# Mutating an antibody against a carrier domain-containing protein

The surface covered by the binder spanned helices and a loop, mixing charged side chains with aromatic and aliphatic ones. It belonged to a carrier domain-containing protein from Paracoccaceae, possibly a single domain of that protein.

Target sequence: MTKLDADQVIAWTTKYLTDFLDLPPEAFDLDAEFAALGLDSVDSVIIGGAFEETFNCEIDATLFLRNANLRSLIDDLRQSGLVA

Starting antibody Fv: VH: QVQLTESGPGLVAPSQSLSITCTVSGFSLTDYKVHWVRQPPGKGLEWLVVIWWDDDKYYNSALKSRLSISKDNSKSQVFLKMNSLQTDDTAMYYCARLGNSAYWGQGTTLTVSS VL: DIELTQSPATLSVTPGDSVSLSCRASQSVSSALHWYQQKSHESPRLLIKYAFASMSGIPSRFSGSGSGTDFTLSINSVETEDFGMYFCQQSFSDALTFGGGTKLEIK

In silico complex, binder last:
């Protein structure tokens, strides 16, 4: 339906990951690598499910696994048509 | 080492206001959110409010009209205020950092009694 | 706010029994459901985060399962130190909620 706002997705993901990984917000910028911050493959699937429920959308189960950082993730979502 | 410590008045009369302070150490309030949770004697846990590192706030919808939360990052303190106290507000009040790990204060008892 | 309903309210068991505690959410919380243990005069202790991930130091007899709206905490072969209160808590919403609790008591 309506495409998601990139800033909304960035803000949600940043707050979710700071809580999930128990890290300060300055650890996250668009280029901070999820793996270097401690996100593993099980975590990626959990976050993907929370994303779907929060934004009432369907995403590829591998979205957070195949994207190394927020910039890559946003670009991926734009290419798939979910983000404007 | 992460620690949270509650400080409050202990005994308050009905219709008055509660003011309690959470003092934190081992982490910065510019980095982590802090929650308030209460537990009436012999009853379950009731979440009250959260203040995020960027000052976003979210409230228990049933209590929102009586609650306010603020913080002083430089003093490492979070402040809870609850107005119009009634006897059923009698509880243990906790501040907590709830995320990947959970850190709870020891709690402070509030008794609302005439 | 998302309501969490725990059942049963009380479980009376003998040490060595295996039990299951239920938590049902009024709407989907994905996997953002956590289990706490609370003993008398103590702060709550986080046992299981995100439905199934055990915290460090939690005995292996504790396990969690479920997603969406229906969640279970299982305790295989209950030990005497396990008696107390158990609460579920969701973090899917920015406004957290706790279930009403299940009391695990000796028969």
């Amino acid at each position: 339906m309506t495409k998601l706002d990139a800033d909304q997705v960035i803000a949600w993901t940043t707050k979710y990951l700071t809580d999930f990984l128990d890290l300060p917000p300055e650890a996250f910028d668009l280029d901070a690598e999820f793996a270097a911050l401690g996100l593993d493959s099980v975590d990626s699937v959990i976050i993907g499910g929370a994303f779907e429920e929060t934004f009432n959308c369907e995403i590829d189960a591998t979205l957070f696994l195949r994207n190394a950082n927020l910039r890559s993730l946003i670009d991926d979502l734009r290419q798939s048509g979910l983000v404007a | 080492q992460v620690q949270l410590t509650e400080s409050g008045p202990g005994l308050v009369a009905p219709s008055q206001s509660l003011s309690i302070t959470c003092t934190v150490s081992g982490f910065s309030l510019t980095d982590y959110k802090v929650h308030w949770v209460r537990q009436p004697p012999g009853k379950g846990l009731e979440w009250l409010v959260v203040i995020w590192w960027d000052d976003d706030k979210y409230y228990n919808s049933a209590l929102k009209s009586r609650l306010s939360i603020s913080k002083d990052n430089s003093k490492s303190q979070v402040f809870l205020k609850m107005n119009s106290l009634q006897t059923d507000d009698t509880a243990m009040y906790y501040c907590a950092r709830l995320g990947n790990s959970a850190y709870w204060g020891q709690g402070t008892t509030l008794t609302v009694s005439s | 706010d998302i309501e969490l309903t725990q059942s049963p309210a009380t479980l009376s068991v003998t040490p060595g029994d295996s039990v299951s505690l239920s938590c049902r959410a009024s709407q989907s919380v994905s996997s953002a459901l956590h289990w706490y243990q609370q003993k008398s005069h103590e702060s709550p202790r986080l046992l299981i985060k995100y439905a199934f991930a055990s915290m460090s130091g939690i005995p292996s007899r504790f396990s969690g399962s479920g997603s969406g709206t229906d969640f279970t905490l299982s305790i295989n072969s209950v030990e005497t130190e396990d008696f107390g209160m158990y609460f579920c808590q969701q973090s899917f919403s920015d406004a957290l909620t706790f279930g009403g609790g299940t009391k695990l008591e000796i028969k």

Numbering ran sequentially along each chain, without antibody-specific conventions. At the start, VH lay against the target between K15 and E26, while VL covered F20 and the helix from V42 to E53. All structures and binding effects here were computed, and only experiments could confirm them. Each design was built from and compared with the best so far, called the working design.

## Design 1: VL A to N at position 32

The A to N mutation at VL position 32 greatly boosted predicted affinity. In CDR-L1, alanine had made no stable contact, whereas asparagine packed against target Y16 and hydrogen-bonded to it. Its longer, polar side chain probably suited the partly polar tyrosine. VL S30 also gained a hydrogen bond to the target A50 backbone, although VH lost some packing on P25 and D19. This became the working design.

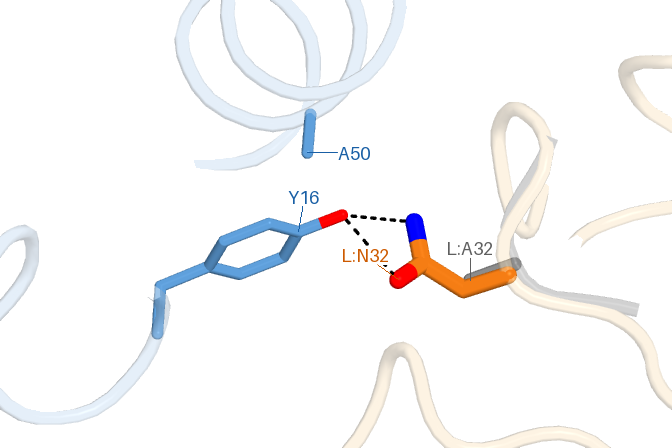
VL A to N at position 32 near Y16 and A50, with the old side chain gray, the new one orange and target residues blue. The close-ups each come from a single predicted structure, whose polar contacts are dashed; the text follows the consensus of the predictions, so the two can differ.

## Design 2: VH R to H at position 97, VL Y to S at position 50

The binder was changed by R to H at VH position 97 and Y to S at VL position 50, and predicted binding fell sharply. Histidine hydrogen-bonded to target D22, which arginine had only grazed. In CDR-L2, however, serine scarcely reached target F20 and I46, where tyrosine had packed. Uncovering that hydrophobic patch was a plausible cost, though neither mutation was tested alone.

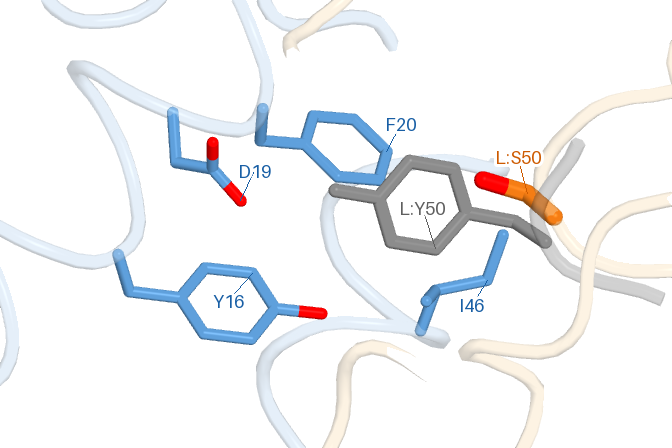
VL Y to S at position 50, near target F20 and I46.

## Design 3: VH Y to W at position 32, VL S to G at position 31

Against Y to W at VH position 32 with S to G at VL position 31, the working design held a large predicted advantage. Tryptophan in CDR-H1 kept tyrosine's packing on target D22 and L23 and added P24, but lost the hydrogen bond to the D22 backbone. Glycine gave up serine's faint contact with target I46. Either loss might have mattered.

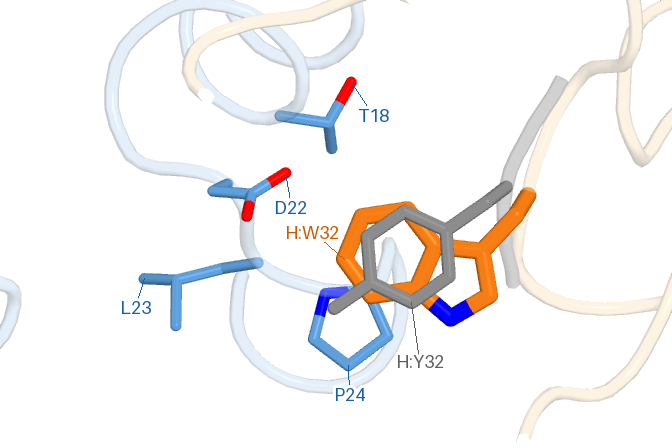
VH Y to W at position 32, near target D22, L23 and P24.

## Design 4: VL Y to L at position 50

Y to L at VL position 50 gave a much worse predicted binder. Leucine still packed on target F20 but no longer on I46, and VL S30 lost its hydrogen bond. VL S31 picked up I46, evidently without compensating. Hydrophobicity alone therefore seemed insufficient at position 50.

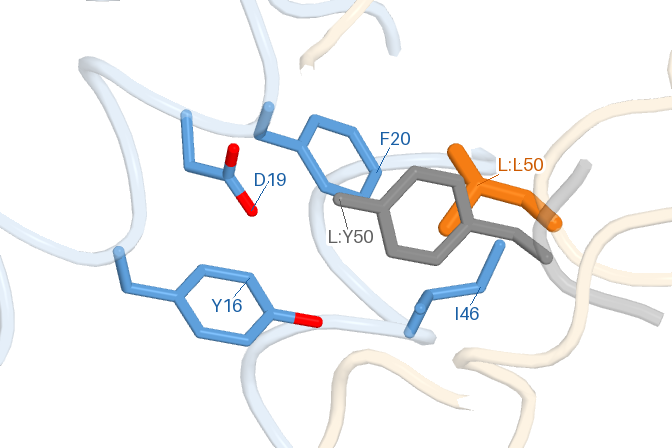
VL Y to L at position 50, near target F20 and I46.

## Design 5: VL F to S at position 92

The F to S mutation at VL position 92 compromised predicted affinity. The CDR-L3 phenylalanine had rested on target E53, whereas serine made no lasting contact, and the VL S30 hydrogen bond disappeared. Even glutamate offers methylene groups for packing, and serine was probably too short to use them.

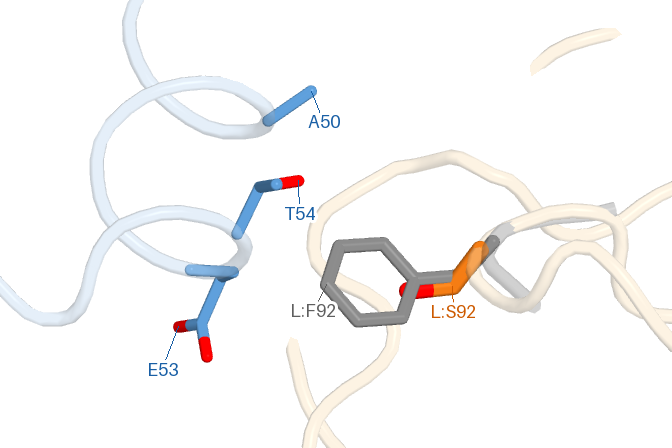
VL F to S at position 92, near target A50, E53 and T54.

## Design 6: VL M to V at position 55, VL L to Y at position 96

VL was changed by M to V at position 55 and L to Y at position 96, and modelled binding improved. Neither residue at position 55 made steady contact. Tyrosine in CDR-L3 only brushed target D19, which leucine had not reached. These contacts did not explain the gain. Both mutations entered the working design.

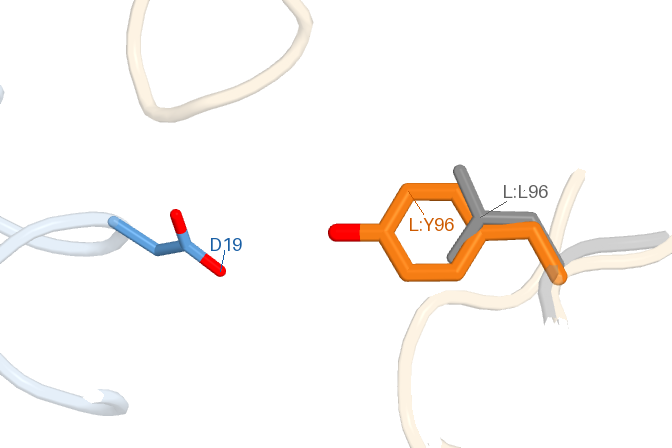
VL L to Y at position 96, near target D19.

## Design 7: VH N to G at position 100, VL S to A at position 30

With N to G at VH position 100 and S to A at VL position 30, the predicted advantage went to the variant. Glycine in CDR-H3 kept the backbone-to-backbone hydrogen bond with target D19 but shed asparagine's contacts with F20 and D22. VH R97 regained a salt bridge with D22, perhaps because glycine left room, while VH S101 lost a backbone hydrogen bond there. Alanine traded serine's bond to target A50 for packing on E53. Both mutations were carried forward, their contributions unresolved.

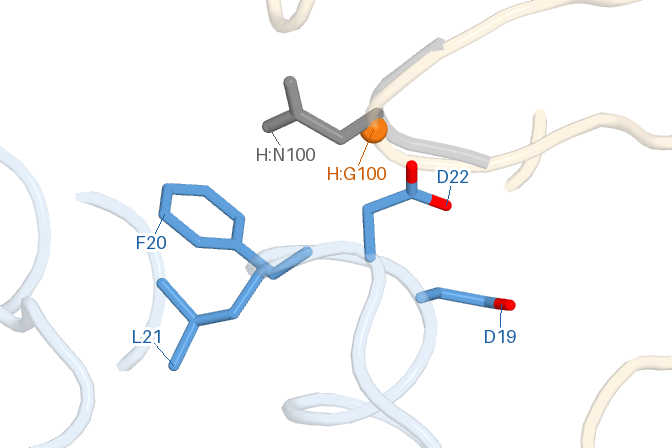
VH N to G at position 100, near target D19, F20 and D22.

## Design 8: VH D to P at position 31, VH D to E at position 54

D to P at VH position 31 with D to E at VH position 54 made a far weaker binder in the prediction. Proline removed a negative charge near target E26 and added P25 to the packing on P24, but neighbouring VH Y32 lost hold of D22. In CDR-H2, glutamate lost aspartate's salt bridge with target K15, and VH W53 left that lysine too, although VL D94 paired with it. Conserving a charge had not conserved its interaction.

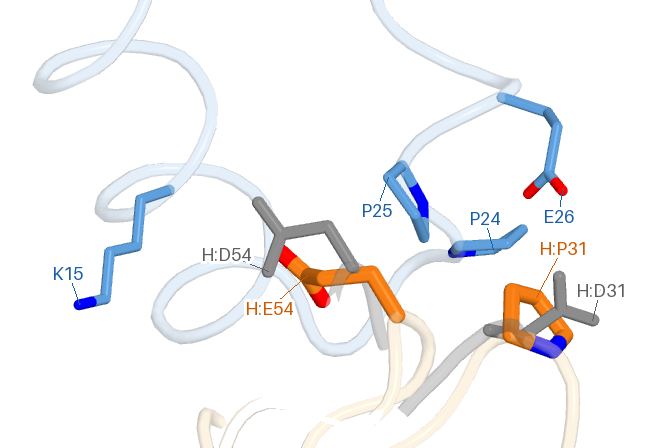
VH D to P at position 31 and D to E at position 54, near target K15, P24, P25 and E26.

## Design 9: VH W to K at position 52, VL Y to R at position 50

The W to K mutation at VH position 52, together with Y to R at VL position 50, severely reduced predicted affinity. Tryptophan had packed on target K15, and tyrosine on F20 and I46. The variant could not be placed reliably, so its contacts were unknown. Positive charges beside a lysine and a hydrophobic patch were plausible liabilities.

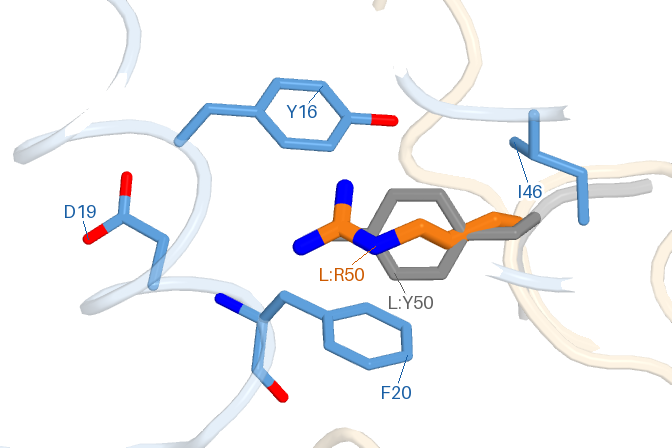
VL Y to R at position 50, near target F20 and I46.

## Design 10: VL S to Y at position 28, VL F to L at position 52

VL received S to Y at position 28 and F to L at position 52, and a large predicted impairment followed. Tyrosine replaced serine's hydrogen bond to target E53 with packing. Leucine lost phenylalanine's contacts with target V42 and I46, perhaps for lack of reach. New packing by VL A30 and F92 on target A50 apparently could not compensate.

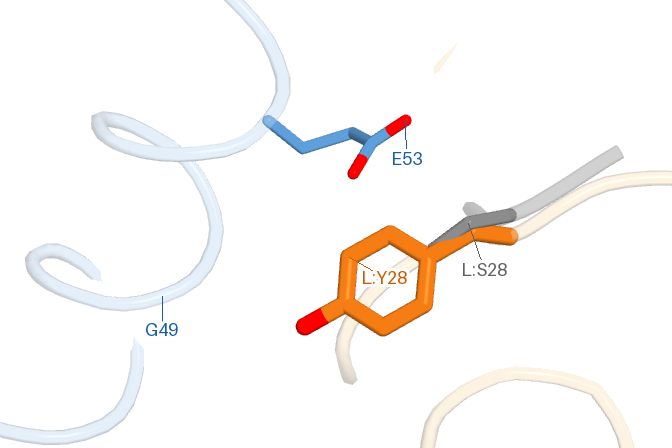
VL S to Y at position 28, near target G49 and E53.

## Design 11: VH G to D at position 100

Against G to D at VH position 100, the working design kept the predicted advantage. Aspartate preserved the backbone bond to target D19 but pressed against D22, which lost its hydrogen bond to VH S101. Crowding and repulsion between the carboxylates were likely causes.

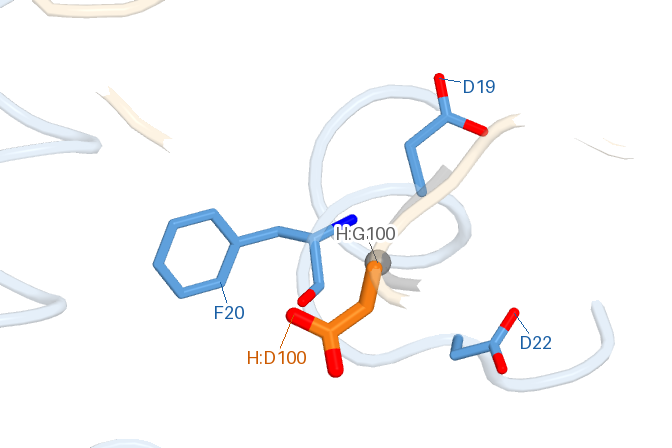
VH G to D at position 100, near target D19, F20 and D22.

## Design 12: VL Y to E at position 50, VL Y to S at position 96

Y to E at VL position 50 with Y to S at VL position 96 yielded a much poorer predicted binder. Glutamate still packed on target F20 and I46, but placing a charge against nonpolar groups probably carried a desolvation cost. Serine lost the slight contact with target D19 and may have contributed.

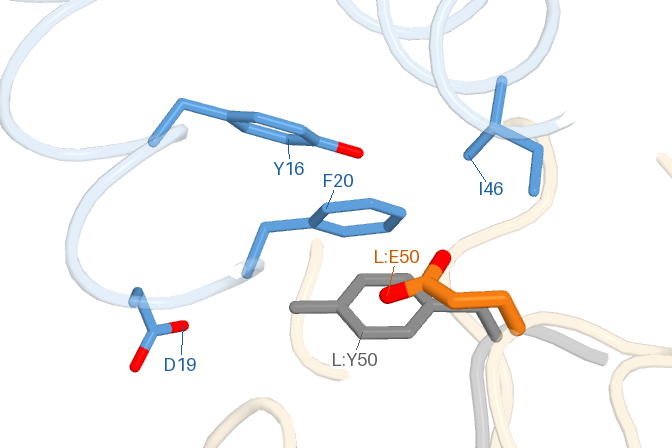
VL Y to E at position 50, near target F20 and I46.

## Design 13: VL A to S at position 30, VL N to A at position 32

The VL mutations A to S at position 30 and N to A at position 32 greatly weakened predicted affinity. Both restored starting residues. Serine only skimmed the target helix where alanine had packed on E53. Position 32 lost its hold on target Y16, and VL Y50 slipped off I46. This agreed with the benefit of asparagine alone in design 1.

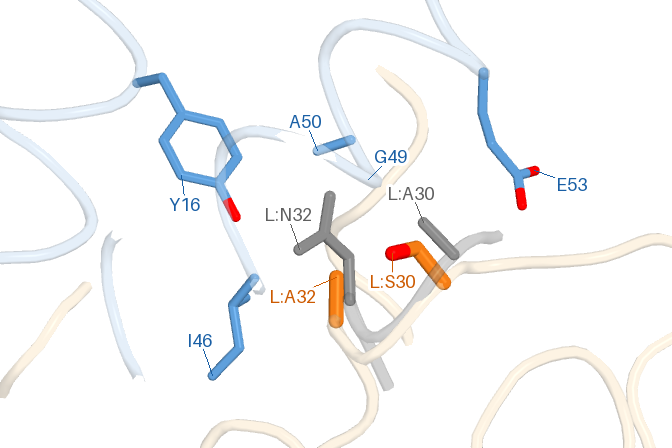
VL A to S at position 30 and N to A at position 32, near target Y16, I46, A50 and E53.

## Design 14: VH Y to I at position 32

The binder was changed by Y to I at VH position 32, and computed binding declined. Isoleucine lost both the packing on target D22 and L23 and the bond to the D22 backbone, although the VH G100 and S101 backbones formed new bonds to D22. Like tryptophan, isoleucine lacked the hydroxyl that seemed to suit this loop.

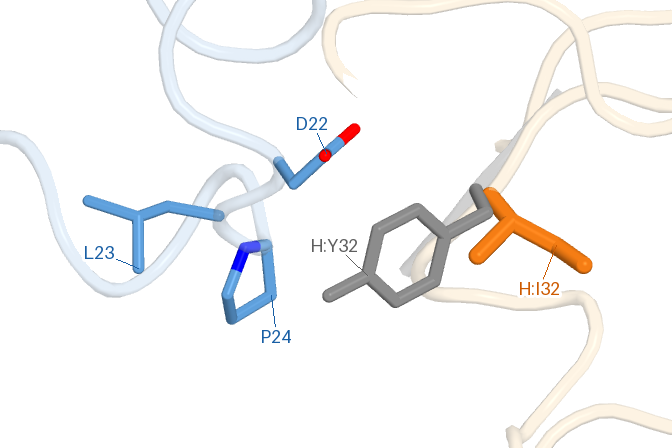
VH Y to I at position 32, near target D22, L23 and P24.

## Design 15: VH S to L at position 101

S to L at VH position 101 roughly tied with the working design in predicted binding. Leucine exchanged serine's hydrogen bond to target D22 for packing on the same residue, apparently an even trade. Serine was retained.

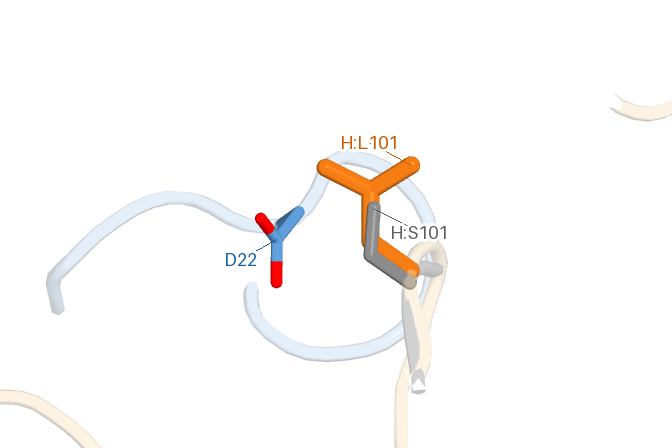
VH S to L at position 101, near target D22.

## Design 16: VL S to F at position 28, VL N to F at position 32

S to F at VL position 28 with N to F at VL position 32 produced a far worse predicted binder. Phenylalanine at position 32 packed widely, on target Y16, F20, I46 and A50, but the hydrogen bonds to Y16 and E53 were gone, and VL Y50 lost I46. The added bulk may have displaced better interactions.

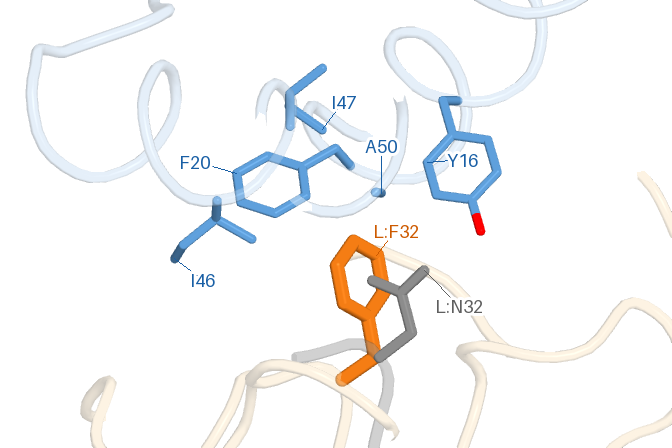
VL N to F at position 32, near target Y16, F20, I46 and A50.

## What the predictions favored

Design 7 was the best overall, with a confidently modelled interface and far better predicted binding than the start. It carried VH G100 and VL A30, N32, V55 and Y96.

Final design: VH: QVQLTESGPGLVAPSQSLSITCTVSGFSLTDYKVHWVRQPPGKGLEWLVVIWWDDDKYYNSALKSRLSISKDNSKSQVFLKMNSLQTDDTAMYYCARLGGSAYWGQGTTLTVSS VL: DIELTQSPATLSVTPGDSVSLSCRASQSVASNLHWYQQKSHESPRLLIKYAFASVSGIPSRFSGSGSGTDFTLSINSVETEDFGMYFCQQSFSDAYTFGGGTKLEIK

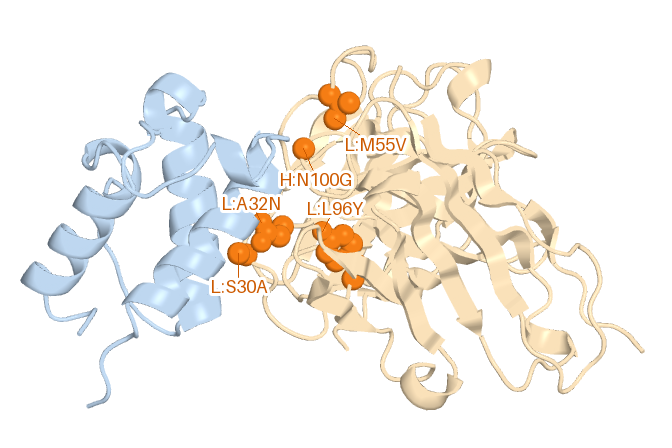
The final complex, with the target pale blue, the binder pale orange and side chains that differ from the start as orange spheres.

In VL, the predictions favored asparagine at position 32 to bond with target Y16, tyrosine at 50 across F20 and I46, and phenylalanine at 92 against E53 and T54. Support for VL F52 on target V42 and I46, and for VL S28 bonding to E53, came only from paired mutations.

In VH, they favored tyrosine at position 32 against target D22 and L23, and glycine at 100 beside the D19 backbone, while position 101 accepted serine or leucine. VH K33 and R97 paired with target D19 and D22, and VH W52, W53, D54 and D56 surrounded K15, though none was tested alone.

The predictions argued against shrinking the contacting aromatics or placing an acid beside target D22. More tentatively, they disfavored charges on the hydrophobic patch and trading CDR-L1 hydrogen bonds for bulk.